Nanobody substitutions at a surface of a GNAT family acetyltransferase

The binder, a nanobody, covered a strand and a neighbouring helix of the target, a GNAT family acetyltransferase from Gammaproteobacteria. This surface combined exposed backbone, hydrophobic side chains and several acidic residues. All structures were computed, and every effect on binding was a call made from the modelled interface, with nothing measured.

Target sequence: MTRLWNDLDKDISRKLKVQPELFFVAEVDGNVIASAMAGYDGHRSAIYYLVVSPAYQGRGVGRLLTGHIEEHLASIGCPKLDIHVRSSNKSVLALYHSLGYSVEDTLCAAKRLIPDTIKRGSGFG

Starting nanobody: QVQLVESGGGLVQVGGSLRLSCVVSGSIGEYYRMGWYRQAPGKRREMVADIIGKTLRFYAGSVKGRFTISRDNAKKTSYLQMNNVKPEDTGVYYCRLESDGDYWGQGTQVTVSS

The two are predicted to dock like this:
Amino acid sequence: MTRLWNDLDKDISRKLKVQPELFFVAEVDGNVIASAMAGYDGHRSAIYYLVVSPAYQGRGVGRLLTGHIEEHLASIGCPKLDIHVRSSNKSVLALYHSLGYSVEDTLCAAKRLIPDTIKRGSGFG
Amino acid sequence: QVQLVESGGGLVQVGGSLRLSCVVSGSIGEYYRMGWYRQAPGKRREMVADIIGKTLRFYAGSVKGRFTISRDNAKKTSYLQMNNVKPEDTGVYYCRLESDGDYWGQGTQVTVSS
Repeated sequence: MTRLWNDLDKDISRKLKVQPELFFVAEVDGNVIASAMAGYDGHRSAIYYLVVSPAYQGRGVGRLLTGHIEEHLASIGCPKLDIHVRSSNKSVLALYHSLGYSVEDTLCAAKRLIPDTIKRGSGFG
Repeated sequence: QVQLVESGGGLVQVGGSLRLSCVVSGSIGEYYRMGWYRQAPGKRREMVADIIGKTLRFYAGSVKGRFTISRDNAKKTSYLQMNNVKPEDTGVYYCRLESDGDYWGQGTQVTVSS
């Protein structure tokens, strides 16, 4: 949890510098209980992260966060919003199917341009 | 007839604070959601914050930690507390009510000066 949380903090810091209007949080009693991030480069848009605290899952928070992203992107003329979800993540796929998203018959191929430096925790080597 | 009237806009210095209010008048059904949106010149209207019930709040990342939305259901009023304002916060701020209909106020101007 601590390592995953630290990685999320870095993503939030970078996102606040790049299109912060596509970053949204949900709070209850001053505590962040969910967040969502999207990106739009003038051609393509996608939701990158949608995280809802387990205690608040199943209460429509994810739907509401996605709605804010959709509303903003539509207002700037973006016609389509993608998601990138592991095929094994059935709960997230079910959420997006319920929101009207469809799986497309399209392959995604990727190439790493900069080696991914995986945080090994403490780095005690 | 439902009307939303914003107030509290004006000129504020960078780093300062301002509190906006939105009073709902008229007869409405149950309302689920009150929010604040803003529009800068030459830009499209964007969500700033909204609140559902008394405790569930949503914020745009650009204002998280600086702005706080609240509501007083007895007064039919929503508030937006704007702290540590920045030049990019300049714009017309609109109150939105989503209930048995979708209602918008006429807006209040906020201008952040250096």

Numbering is sequential along each chain and follows no antibody scheme. Substitutions always refer to the binder. Each variant was built on and compared with the template, the best design up to that point.

Variant 1. L56->V shortened a CDR2 leucine that only grazed target A26, E27, V28, I33 and L64. Its binding was predicted to be far worse than the template's. No reliable pose emerged. The light contacts explained little, though branching next to the backbone may have disturbed the loop.

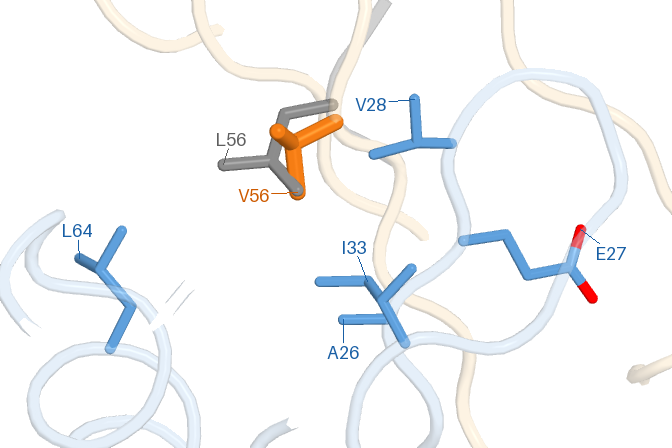
L56->V with target A26, E27, V28, I33 and L64; close-ups show the old side chain in gray, the new one in orange and target residues in blue. Each close-up shows one of several predicted models, with close polar atoms joined by dashes; the description keeps to bonds found in a majority of the models.

Variant 2. R57->H changed a CDR2 residue whose backbone was hydrogen-bonded to that of target E27. Relative to the template, predicted binding deteriorated, and the binder could not be placed with confidence. Histidine can make the same backbone bond, so that contact did not account for the loss.

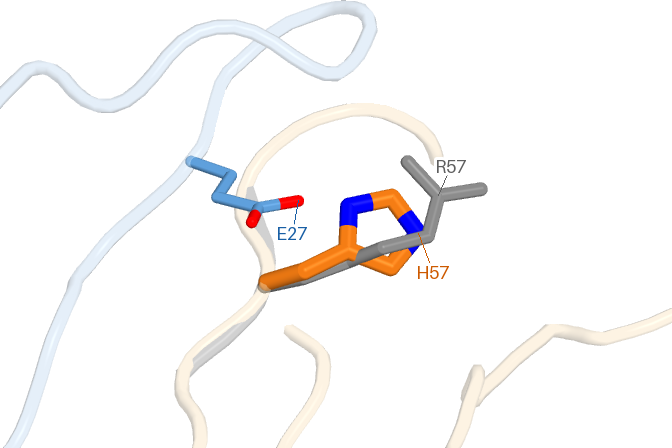
R57->H beside target E27.

Variant 3. D50->L and L56->I were combined in CDR2. The aspartate had rested against target H68 and hydrogen-bonded to it, while the leucine had brushed the strand and helix. The computed consequence for complex formation was a large loss, with no dependable pose. Leucine at 50 cannot form the side-chain hydrogen bond, and isoleucine branches like valine, so either could have contributed.

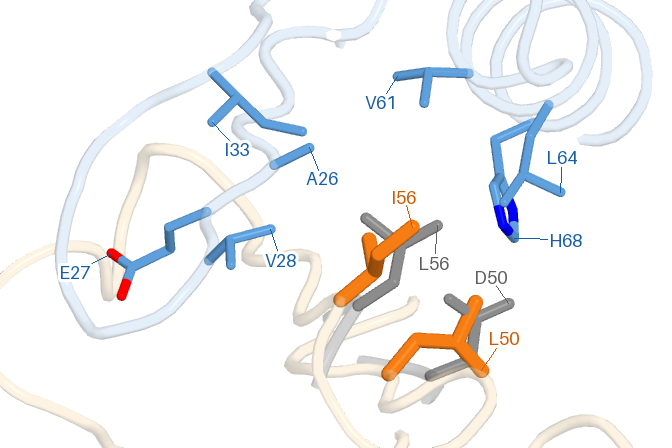
L56->I and D50->L with target A26, E27, V28, I33, V61, L64 and H68.

Variant 4. T55->I and Y59->L also lay in CDR2. The threonine had skimmed target E27, V28 and D29. The tyrosine had paired with the backbone of target V25 and lain against V25 and E27. The complex was predicted to be much looser than the template's, and its geometry was uncertain. Losing the broad aromatic ring was a plausible cause, but the two effects could not be separated.

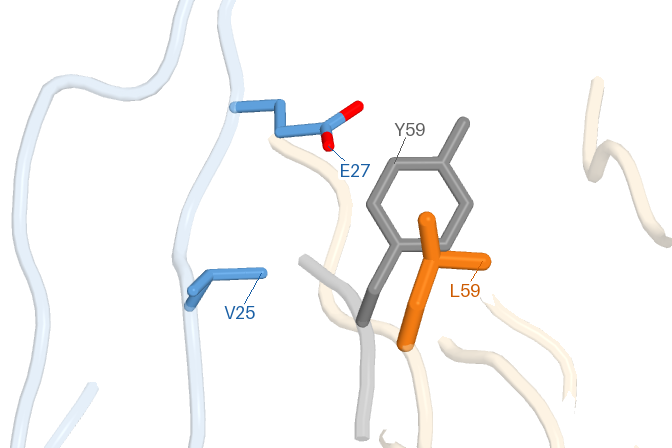
Y59->L beside target V25 and E27.

Variant 5. I52->V removed one carbon from a CDR2 side chain that sat against target L64. Binding was judged better in the prediction, and this variant became the template. The valine made only slight contact with L64, so added packing was not the explanation. The smaller residue may have let its neighbours settle more comfortably against the helix.

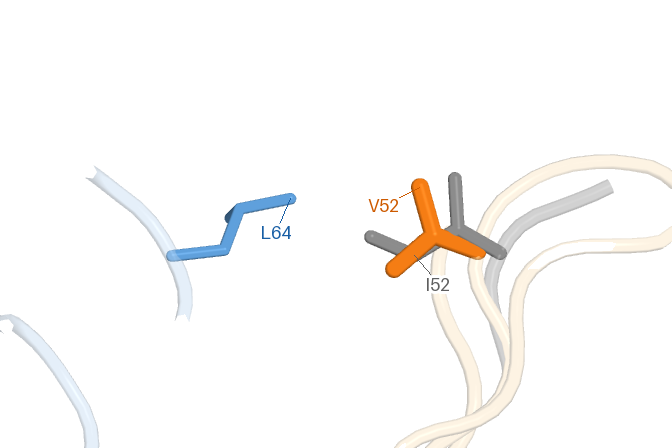
I52->V beside target L64.

Variant 6. R33->I replaced a CDR1 arginine that hydrogen-bonded to target H68, and T55->E replaced the threonine near target V28 and D29. Predicted binding deteriorated sharply. I33 of the binder found no stable partner, and its D50 stopped packing against H68. The new glutamate lay against V28 but brought a negative charge close to D29. Repulsion there and weaker contact with H68 were both possible causes.

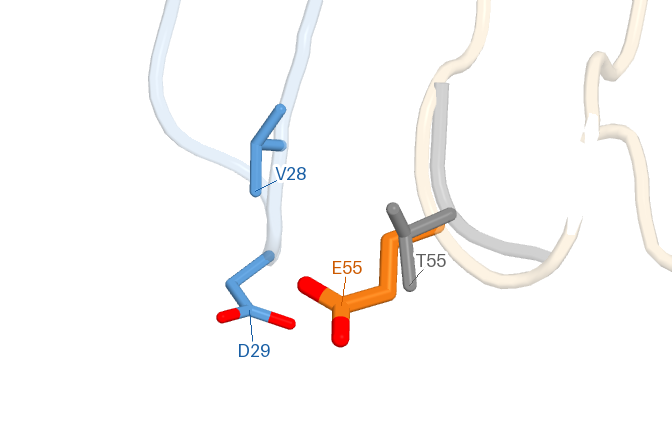
T55->E beside target V28 and D29.

Variant 7. D50->Q neutralized the aspartate at target H68. F58->Y added a hydroxyl to a CDR2 ring nestled among target A26, L64, L65 and H68. A large loss in complex formation was predicted. The tyrosine kept all those neighbours, and the glutamine still hydrogen-bonded to H68, but it no longer packed there, and binder R33 lost its bond to the histidine. The missing charge or a polar group in a greasy pocket might have been responsible.

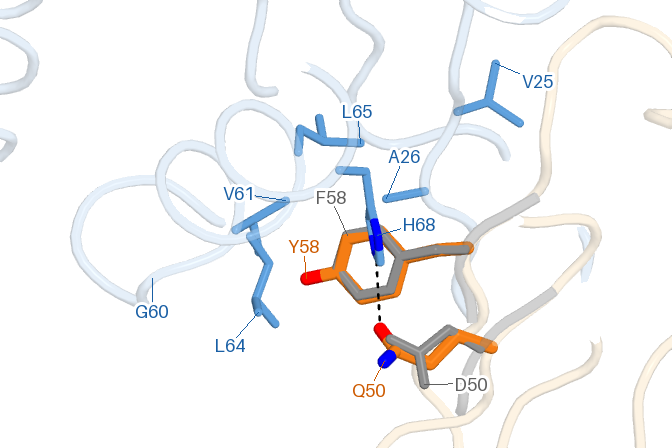
F58->Y and D50->Q with target V25, A26, G60, V61, L64, L65 and H68.

Variant 8. L56->P replaced the leucine, which in this template lightly touched target A26, E27, V28, I33, V61 and L64. The complex was expected to be far looser, and no trustworthy pose was found. Proline restricts the backbone and lacks an amide hydrogen, which may have distorted the segment leading into the strand pairing.

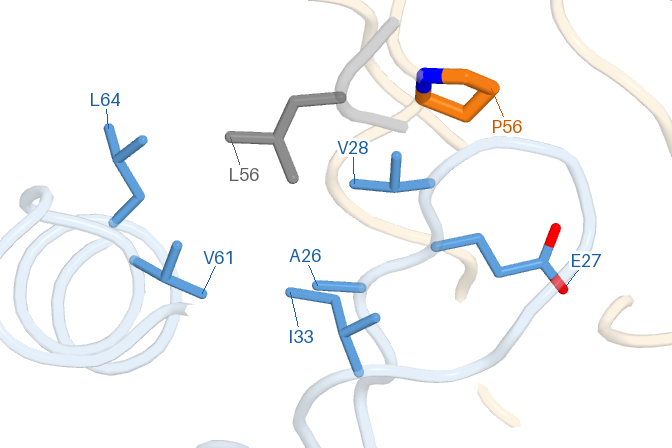
L56->P laid onto the earlier design's pose, with target A26, E27, V28, I33, V61 and L64.

Variant 9. T55->N changed the threonine at the edge of target E27, V28 and D29, while F58->R changed the ring held between the target's strand and helix. Predicted binding was much worse than the template's, with no settled placement. Burying a charge beside target L64 and L65 seemed the likelier cost, although neither substitution was tested alone.

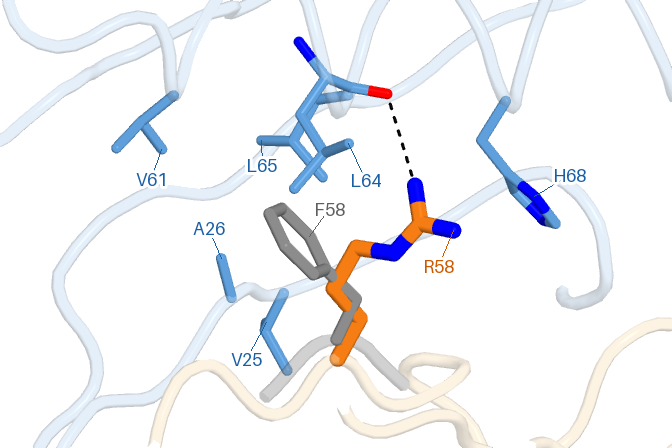
F58->R with target V25, A26, V61, L64, L65 and H68.

Variant 10. Y59->V removed the ring that lay over target V25 and E27. Computed binding deteriorated greatly. The valine kept the backbone hydrogen bond to V25 but lost the packing against both residues. This suggested that strand pairing alone was insufficient and that the tyrosine side chain mattered too.

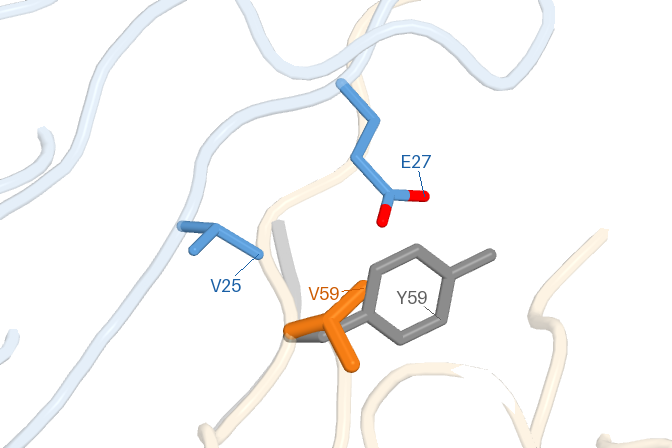
Y59->V beside target V25 and E27.

Variant 11. F58->Y was made alone, at the ring contacting target A26, L64, L65 and H68. The predicted result was a large loss of binding, and the pose was unresolved. The hydroxyl was thus costly even with binder D50 intact, probably because the pocket offered it too little room or no suitable polar partner.

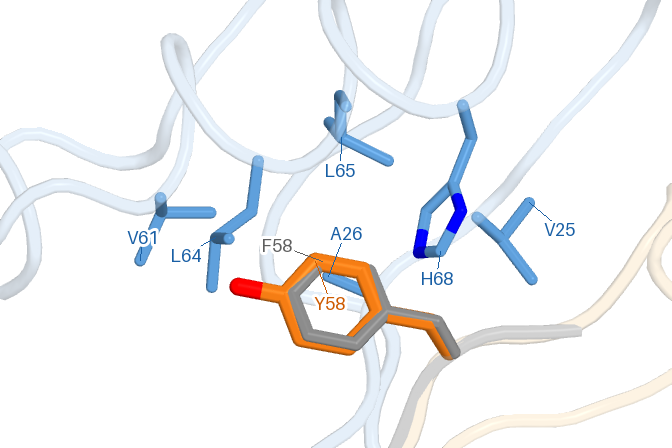
F58->Y with target V25, A26, V61, L64, L65 and H68.

Variant 12. F58->H and Y59->K replaced both adjacent aromatics, one facing the target's A26 and helix, the other covering its V25 and E27. The modelled complex was much looser, with no convincing arrangement. Histidine is smaller and more polar than phenylalanine, and lysine has no flat face, so both may have given up useful packing.

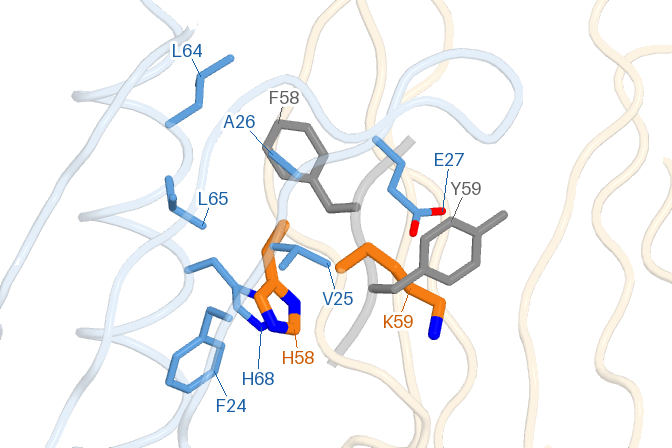
F58->H and Y59->K with target F24, V25, A26, E27, L64, L65 and H68.

Variant 13. R33->M exchanged the arginine bonded to target H68 for an uncharged chain. Binding was predicted to be far worse, and no reliable pose was obtained. The contacts could not show whether that bond, the charge or some role in supporting the binder's own loops lay behind the loss.

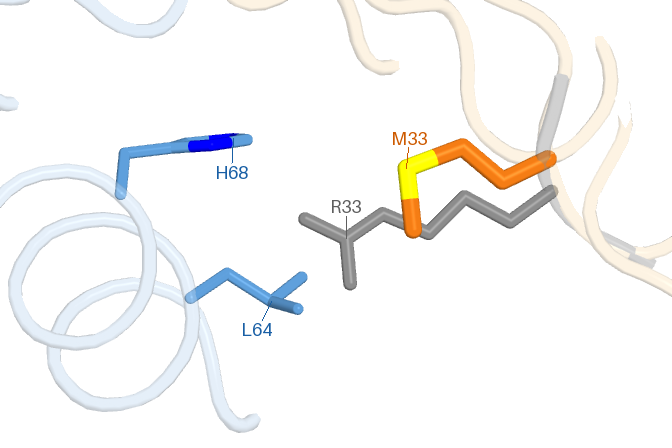
R33->M beside target L64 and H68.

Variant 14. R57->P altered the residue paired with the backbone of target E27, and F58->Y again altered the ring against the helix. Predicted binding fell steeply, and the binder's position was uncertain. Proline cannot donate a backbone hydrogen bond, but F58->Y had been very costly by itself, so the proline's share was unknown.

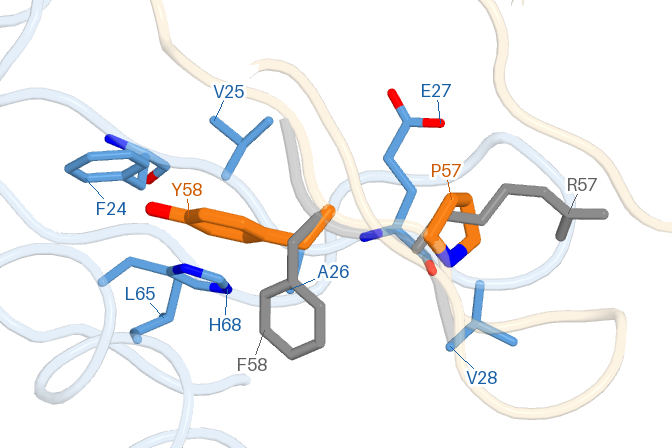
F58->Y and R57->P laid onto the earlier design's pose, with target F24, V25, A26, E27, V28, L65 and H68.

Variant 15. D50->E lengthened the acid bonded to target H68, and T55->R replaced the threonine that skimmed target E27, V28 and D29. The computed consequence was a gain in binding, and this variant became the template. E50 kept both the hydrogen bond and the packing at H68, while R55 lay against V28 and formed a salt bridge with D29. Charge pairing plausibly helped, though neither substitution could be credited alone. Binder R33 lost its bond to H68, suggesting that this bond was dispensable here.

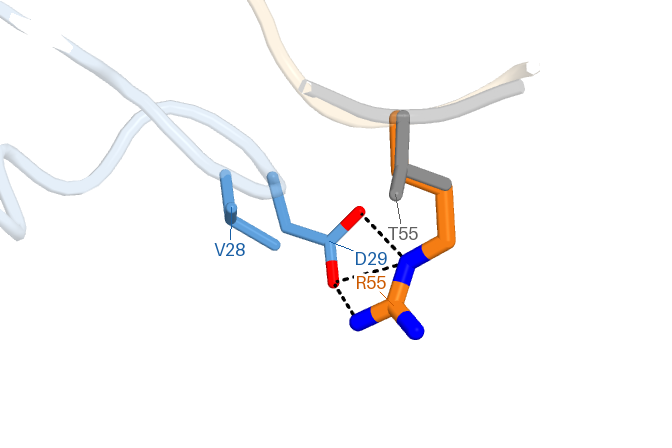
T55->R beside target V28 and D29.

Variant 16. L56->Q replaced a leucine that now packed against target V61, and R57->L changed the residue paired with target E27. The complex was predicted to be far looser than the template's. L57 kept the backbone bond, but Q56 only brushed target E27, V28, R59, V61 and L64. Binder V52 gained packing on target L64, while F58 lost it on H68 and Y59 on V25. The pair appeared to have shifted the loop and unseated both aromatics.

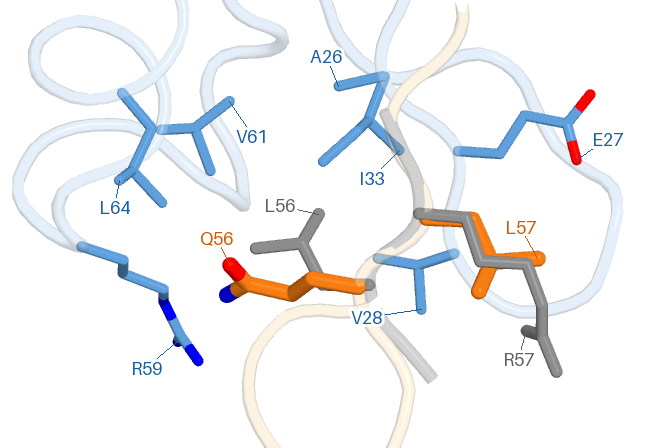
L56->Q and R57->L with target A26, E27, V28, I33, R59, V61 and L64.

Variant 17. R55->Y removed the arginine contacting target V28 and D29, and Y59->E removed the ring over target V25 and E27. Binding was judged much worse in the prediction, with no dependable pose. Losing the salt bridge, losing the ring and placing an acid near E27 could each have contributed.

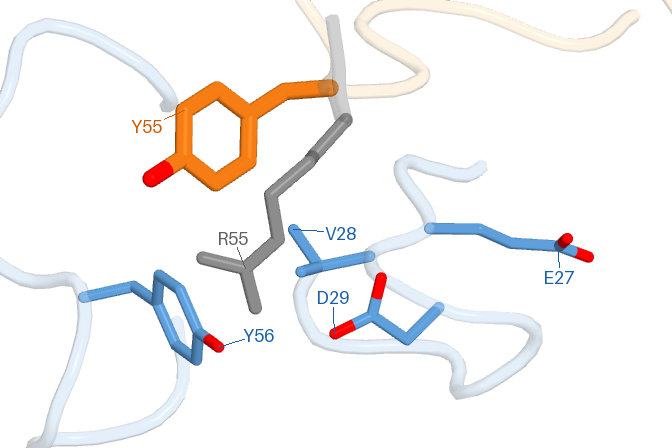
R55->Y laid onto the earlier design's pose, with target E27, V28, D29 and Y56.

The best design overall was variant 15, carrying D50->E, I52->V and T55->R. It was predicted to bind far better than the starting nanobody, with moderate confidence in the modelled interface.

Final nanobody: QVQLVESGGGLVQVGGSLRLSCVVSGSIGEYYRMGWYRQAPGKRREMVAEIVGKRLRFYAGSVKGRFTISRDNAKKTSYLQMNNVKPEDTGVYYCRLESDGDYWGQGTQVTVSS

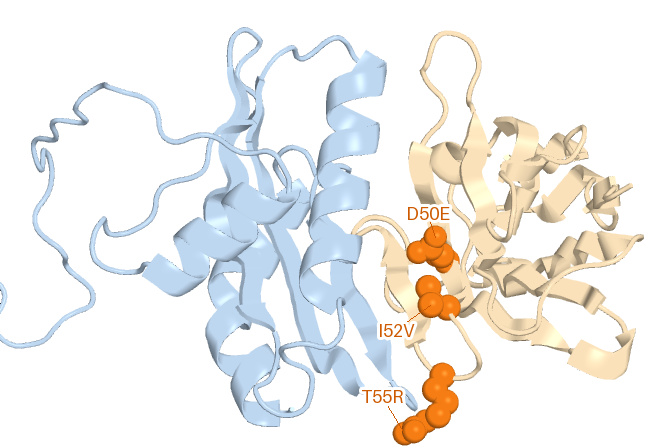
The whole final complex, with the target in pale blue, the binder in pale orange and side chains that differ from the start as orange spheres.

The predictions favored a binder that paired along the target's strand, with the backbones of binder R57, Y59 and G61 bonded to target E27, V25 and F23. The preferred CDR2 side chains were phenylalanine at 58 in the mostly hydrophobic pocket, tyrosine at 59 over the strand, leucine at 56 against target V61, and the smaller valine at 52. An acid at 50 facing target H68 and an arginine at 55 facing target D29 were favored as a pair. Arginines at binder 33 and 57 were best retained, for reasons the contacts left open.

Other binder contacts remained but were never varied: Y37 and R96 with target E71, R44 with target S75 and I76, M47 with target F24 and H68, and K64 with target V25. The predictions argued against polar groups at 58, non-aromatic residues at 59, and valine or proline at 56. On evidence from combined substitutions only, they also disfavored removing the charge at 50 or placing an acid at 55.